Side-chain recognition between a nanobody and RecX

The target was the regulatory protein RecX from Enterobacterales, possibly a single domain of it: VTQNYGQAQRIRSELMQKGVDKERILAAFENSEIDWCQLAKEVAQRKFSETLPVEWKEKAKVQRYLLYRGFFQEEIQSIYTDSVE

The starting binder was a nanobody of 115 residues: QVQLQESGGGLVQAGGSLRLSCAVSGIIFRLSILYWYRQAPGKQRELVAIIITEDNAEYADSAKGRFTISRDNTKNTVYLQMDNLKPEDTAVYYCNADFDDVEYWGQGTQVTVSS

A model of the two together, with the target as the first chain:
């Protein structure tokens, strides 16, 4: 199911790299039914493991990876809101 | 080629403040994870703070509420603001950058907090 969102994810990443502001990016995707927070978690789990790392440095690498994949900070941080903190 | 240069250390009385800086060249700073570590005499080097983005930072328990990590992507510089310093904060502080899964280290700057 998340396979269909890969193009949207890539486009959002390209817009971020071109310096398009967050509000305009969010507006471009407002009619999509993409749960970006859930997608961020699934993308991270696929790249790293189903049990996301909690050690400081490994968490930081996960977060950097998601930034490169077109996720915003709040979406990235949401993948850890249900974990040990 | 890659250079991390710390500055801002020194001698300060307990309760005082210092701001450390680390200028980074030779890598793409905005794509790097930046860290501050410290190593006190006779102790292992410990991670003090991490910053992934200007708005995403995390701290050791010993630093929470007293230290603030920040970054300026236009100056390729990461900072550590240290407030309410205690003698146990005495250490060599190291800047560390992770770019493309390769870590780079500065030479360190001495912070000494007198009682």
């Amino acid at each position: 199911v998340t396979q269909n969102y890969g193009q949207a994810q890539r486009i959002r990443s390209e817009l971020m790299q071109k310096g398009v502001d967050k509000e305009r990016i969010l507006a471009a995707f407002e009619n999509s039914e993409i749960d970006w927070c859930q997608l961020a978690k699934e993308v991270a789990q696929r790249k790293f493991s189903e049990t996301l790392p909690v050690e400081w440095k490994e968490k930081a690498k996960v977060q950097r990876y998601l930034l490169y994949r077109g996720f915003f900070q709040e979406e990235i941080q949401s993948i850890y809101t249900d974990s040990v903190e | 080629q890659v250079q991390l240069q710390e500055s801002g250390g020194g001698l300060v009385q307990a309760g005082g403040s210092l701001r450390l800086s680390c200028a980074v060249s030779g890598i793409i700073f905005r794509l790097s994870i930046l860290y501050w570590y410290r190593q006190a005499p006779g102790k292992q080097r410990e991670l003090v703070a991490i910053i992934i983005t200007e708005d995403n930072a995390e701290y050791a328990d010993s630093a929470k509420g007293r230290f603030t990590i920040s970054r300026d992507n236009t100056k390729n510089t990461v900072y550590l603001q240290m407030d309410n310093l205690k003698p146990e904060d005495t250490a060599v502080y190291y800047c560390n950058a992770d770019f493309d899964d390769v870590e780079y280290w500065g030479q360190g700057t001495q912070v000494t907090v007198s009682s």

The site was largely helical. On RecX, W56 and Y68 offered aromatic surfaces, Q63 and Q73 made hydrogen bonds, and K57, K59 and R64 paired with acidic binder side chains. Numbering runs sequentially along each chain, without an antibody scheme, and all changes were made in the binder. Nothing was measured experimentally; the structures and outcomes are computational predictions.

The first candidate, I33R+D55Y+Y59F+F99P, was predicted to be strongly affinity-lowering. Binder I33 had rested against target A60, K61 and R64, where an arginine might meet charge repulsion. No reliable complex emerged to test that idea, and the starting binder remained the parent sequence.

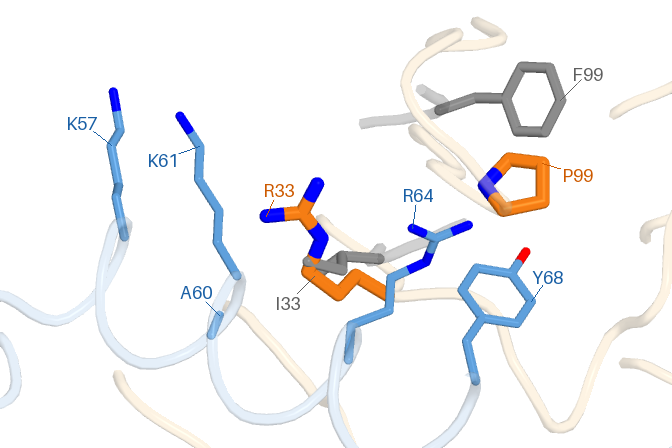
I33R and F99P near target K61, R64 and Y68, with old side chains gray, new ones orange and target residues blue. The close-ups each come from a single predicted structure, whose polar contacts are dashed; the text follows the consensus of the predictions, so the two can differ.

The computed affinity of L31M+I33A+E58T+V102I increased greatly. Binder L31 had contacted target Y68; methionine gave up a backbone hydrogen bond there but extended its packing to target M16 and Q17. The smaller A33 touched only target R64, while T58 exchanged a salt bridge to target K59 for packing and a hydrogen bond with W56. Binder I102 made no lasting contact. Binder I52 also gained contact with target R64 and L67, suggesting a closer fit, although no single change could be credited. This candidate became the parent sequence.

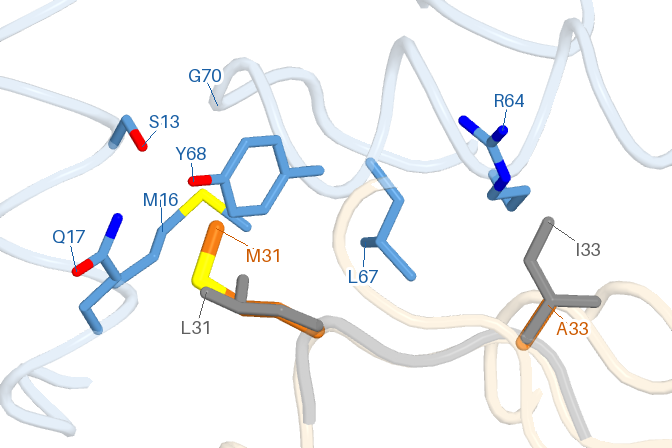
L31M and I33A near target M16, Q17, R64 and Y68, with the old binder laid onto the new pose.

Relative to the new parent sequence, I28Y+T53V+D55Y+D100S was predicted to strongly disfavor complex formation. Valine could not supply the hydrogen bond from binder T53 to target Q73, and S100 only grazed target Y68. Both new tyrosines found packing partners, but binder R30 lost its hydrogen bonds to the backbone of target M16 and Q17. Packing apparently could not replace these polar contacts.

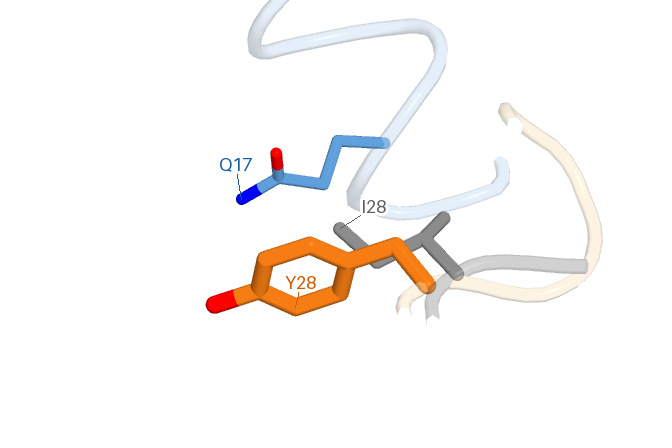
I28Y beside target Q17.

The binder with R30G+A33L+D55L+F99M was a much weaker predicted hit than the parent sequence. Glycine removed the arginine that bonded to the target backbone, and L33 occupied the same patch as the original isoleucine. Binder I28 and M31 lost their hold on the target's M16 and Q17 region, and M99 left target Y68. A new backbone hydrogen bond from L55 to target Q73 evidently did not compensate.

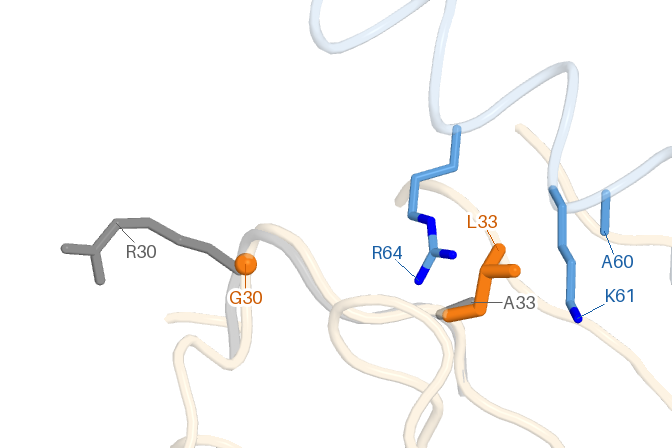
R30G and A33L with target A60, K61 and R64, the old binder superimposed on the new pose.

R30E alone was classed as affinity-lowering in the prediction. Arginine had donated hydrogen bonds to the backbone of target M16 and Q17, whereas glutamate merely brushed target L67. A carboxylate cannot donate to backbone carbonyls, which probably explained the loss.

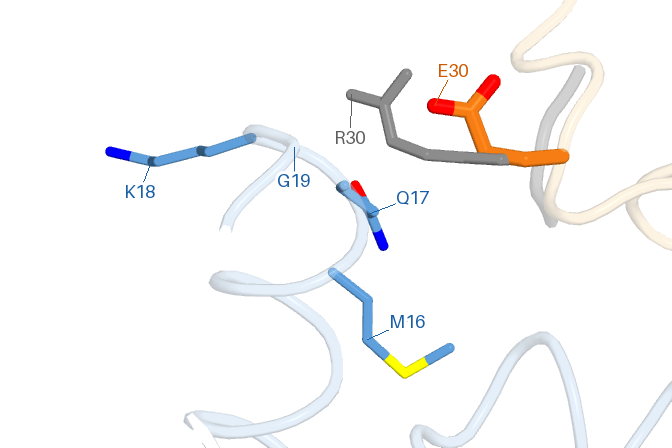
R30E beside target M16, Q17, K18 and G19.

The modelled affinity of M31N+I50V+N56Q+Y59H decreased sharply, and its placement was uncertain. The changes shortened two nonpolar side chains, including binder I50 against target W56 and A60, and lengthened the amide that had bridged target Q63 and Q73. Any of these might have spoiled the fit.

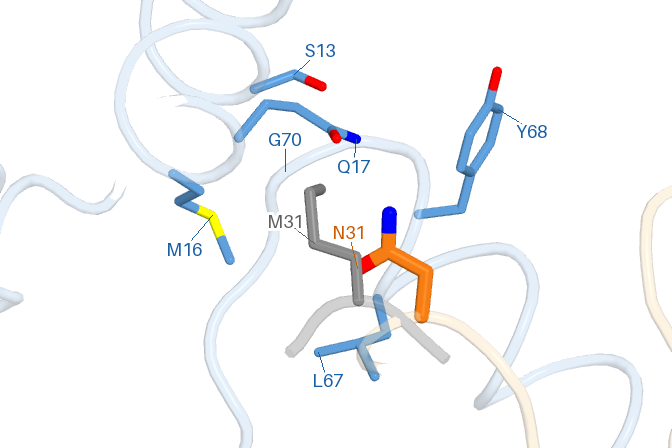
M31N among target M16, Q17, L67 and Y68.

Compared with the parent sequence, I28A+Y35V+I50F+D100E seemed in the model to disfavor association heavily. Alanine offered less surface to target Q17, and phenylalanine may have crowded target W56 and A60. Without a dependable structure, the cause stayed unresolved.

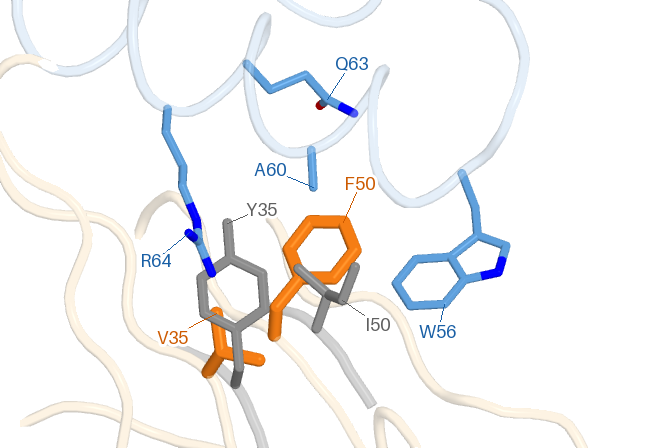
I50F and Y35V with target W56, A60, Q63 and R64.

The binder with S32T was predicted to be a hit comparable to the parent sequence. Serine and threonine both only skimmed target L67, so the added methyl group presumably had little to engage. The change was not kept.

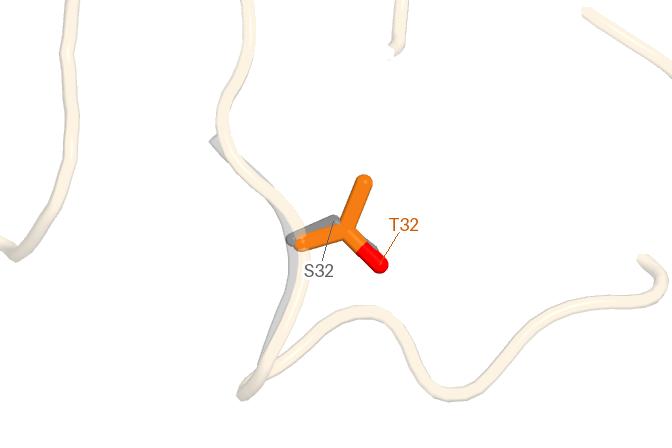
S32T, with no target residue near enough to draw.

R30S+A33I+A57P+T58S was computed to be markedly affinity-lowering. S58 preserved the contacts with target W56 and P57 stayed out of the interface, but S30 lost the bonds to the target backbone. With I33 back against target A60, K61 and R64, the binder shifted, and its I28 and M31 withdrew from target Q17. Bulk at position 33 may have held this first binding loop away.

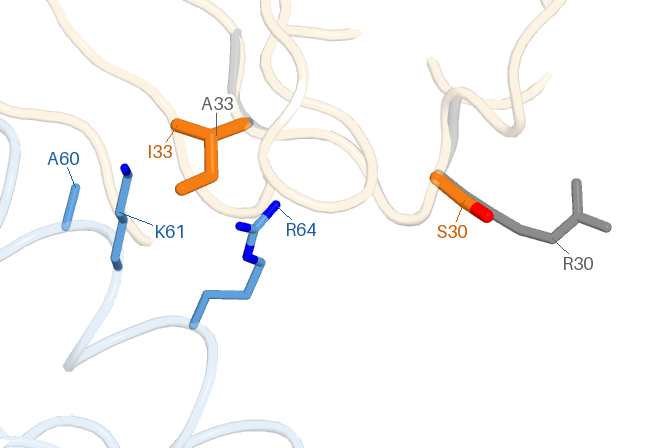
R30S and A33I with target A60, K61 and R64, the old binder overlaid on the new pose.

The predicted affinity of F99Y was maintained. Either ring lay against target Y68. Binder R30 lost its bond to target M16, and binder I52 its contact with target R64, suggesting that these two interactions were dispensable here. The parent sequence was retained.

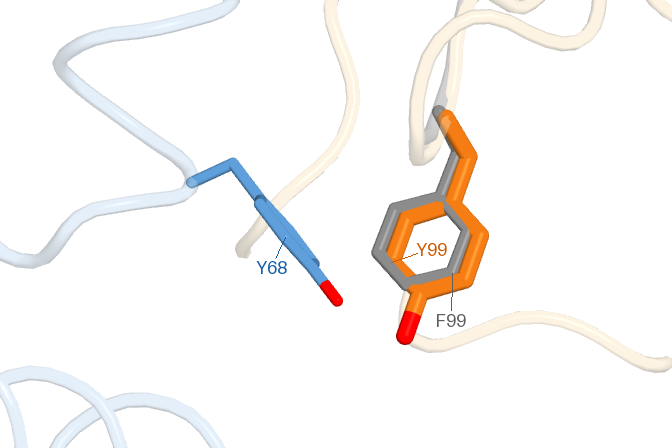
F99Y beside target Y68.

Relative to the parent sequence, A33W was expected to greatly disfavor complex formation. Alanine had fitted against target R64, whereas tryptophan yielded no credible binding arrangement. The simplest inference was that an indole ring had no room against this helix.

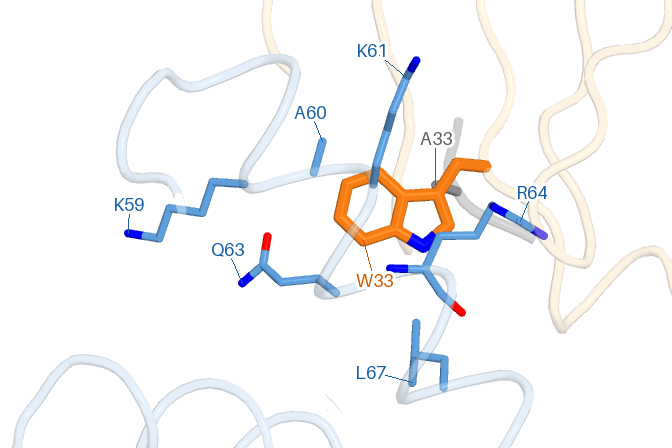
A33W among target A60, K61, Q63, R64 and L67.

The binder with M31I+A33I+I52V+T58E was modelled as a far weaker hit. Branched I31 lost methionine's reach to target M16, Q17 and Y68, and V52 kept only target A60 from the broad patch that isoleucine had covered. I33 and E58 recovered their starting contacts, but the restored salt bridge to target K59 apparently could not offset the lost packing.

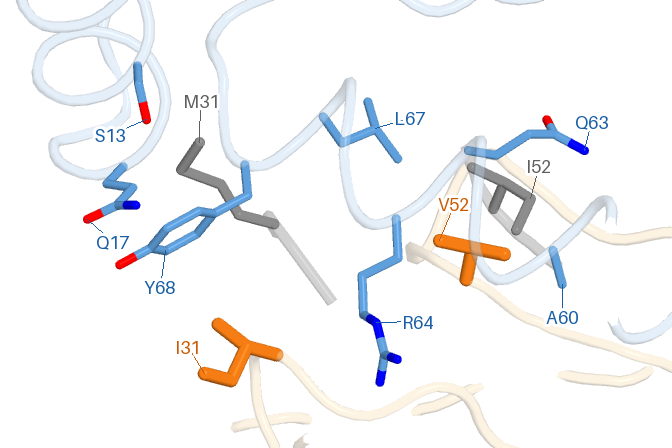
I52V and M31I with target Q17, A60, Q63, L67 and Y68.

D101F was predicted to be affinity-lowering. Aspartate had formed salt bridges with target K47 and R64; phenylalanine instead lay against target K47, Y65 and Y68. The two contacts lost elsewhere were those that F99Y had shed without cost, pointing to the missing charge as the likely cause.

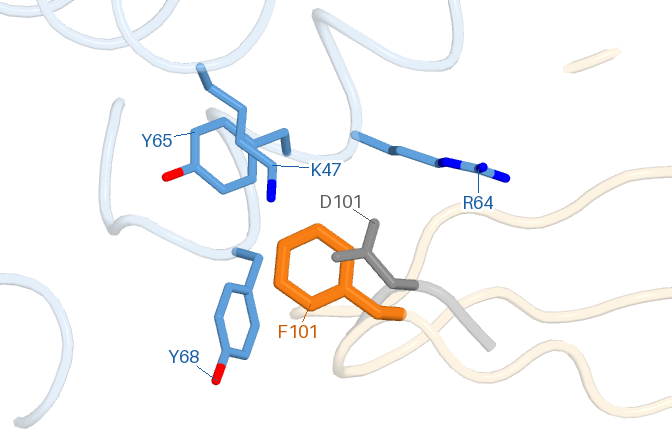
D101F among target K47, R64, Y65 and Y68.

The computed affinity of M31F+D55S+N56F+T58N fell steeply. F56 could not reproduce asparagine's hydrogen bonds to target Q63 and Q73, and a rigid ring may have fitted poorly where binder M31 had lain. The complex was too uncertain to show the new contacts.

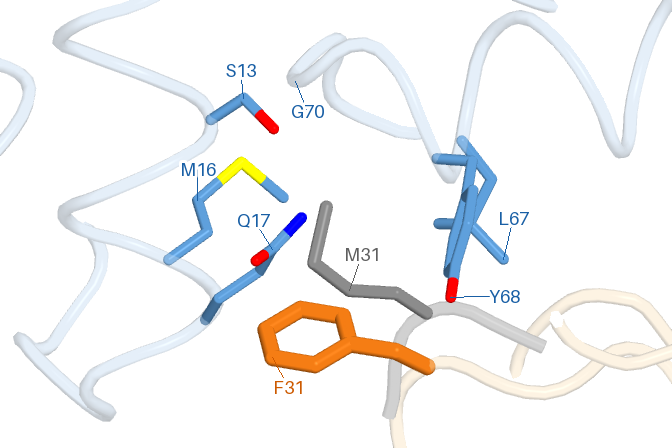
M31F near target M16, Q17, L67 and Y68.

Against the parent sequence, R30G+M31I+T58N+F99E appeared in the prediction to hinder association severely. G30 lost the bonds to the target backbone, I31 and N58 kept only glancing contacts, and E99 abandoned target Y68. The loss was plausibly shared among all three binding loops.

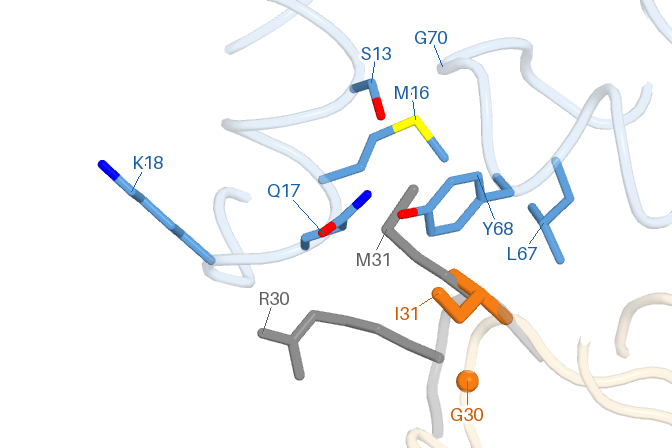
M31I and R30G with target M16, Q17, L67 and Y68.

The binder with T53I+D55L+T58V+F99Y was a much poorer predicted hit, with no trustworthy placement. F99Y had been tolerated alone, so suspicion fell on the other changes, two of which removed hydroxyl groups that had bonded to target Q73 and W56.

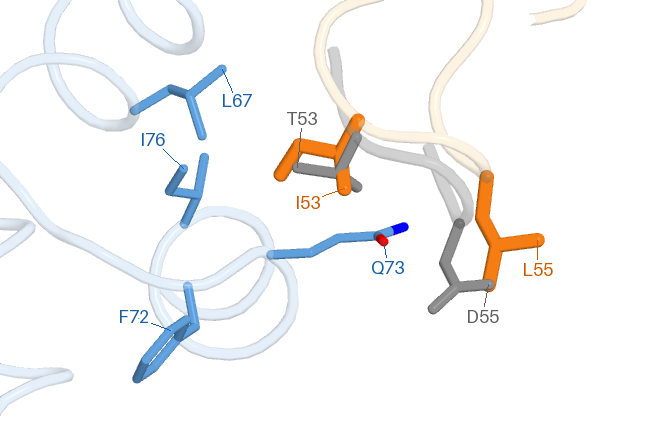
T53I and D55L near target L67, F72, Q73 and I76.

D98Y was predicted to be affinity-enhancing. Tyrosine surrendered aspartate's salt bridge to target R64 but still packed against that residue, and binder Y35 gained a hydrogen bond to it. Binder T58 lost its hydrogen bond to target W56. Aromatic rings often pair well with arginine, and the two tyrosines may together have suited it better than the charge pair had. The change was kept.

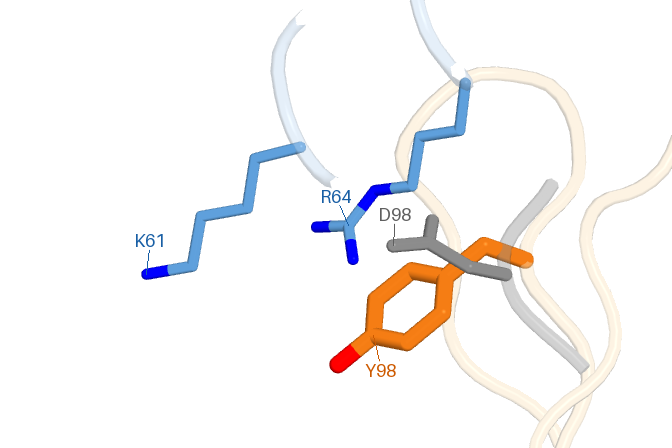
D98Y beside target K61 and R64.

The best design thus carried L31M+I33A+E58T+D98Y+V102I. It had a confidently modelled interface and was predicted to bind far better than the starting nanobody.

Its sequence was: QVQLQESGGGLVQAGGSLRLSCAVSGIIFRMSALYWYRQAPGKQRELVAIIITEDNATYADSAKGRFTISRDNTKNTVYLQMDNLKPEDTAVYYCNAYFDDIEYWGQGTQVTVSS

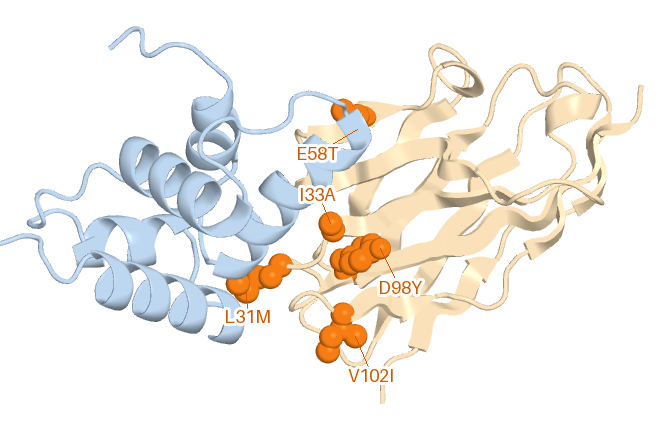
The whole final complex, with RecX pale blue, the binder pale orange and side chains that differ from the start as orange spheres.

Overall, the predictions favored a first loop that reached target M16 and Q17, with a hydrogen-bond donor at binder position 30, flexible methionine at 31 and small alanine at 33. In the second loop they favored nonpolar I50 and I52 against the target helix running from W56 to L67, polar T53 and N56 toward the target glutamines Q63 and Q73, and threonine at 58 against target W56. Most of these preferences rested on combined changes. Single changes supported arginine over glutamate at binder position 30, alanine over tryptophan at 33, tyrosine at 98 against target R64, either phenylalanine or tyrosine at 99 against target Y68, and aspartate at 101 near target K47. The predictions argued against bulk at 33, removing the arginine at 30 or the charge at 101, and replacing the second loop's hydrogen-bonding side chains with nonpolar ones.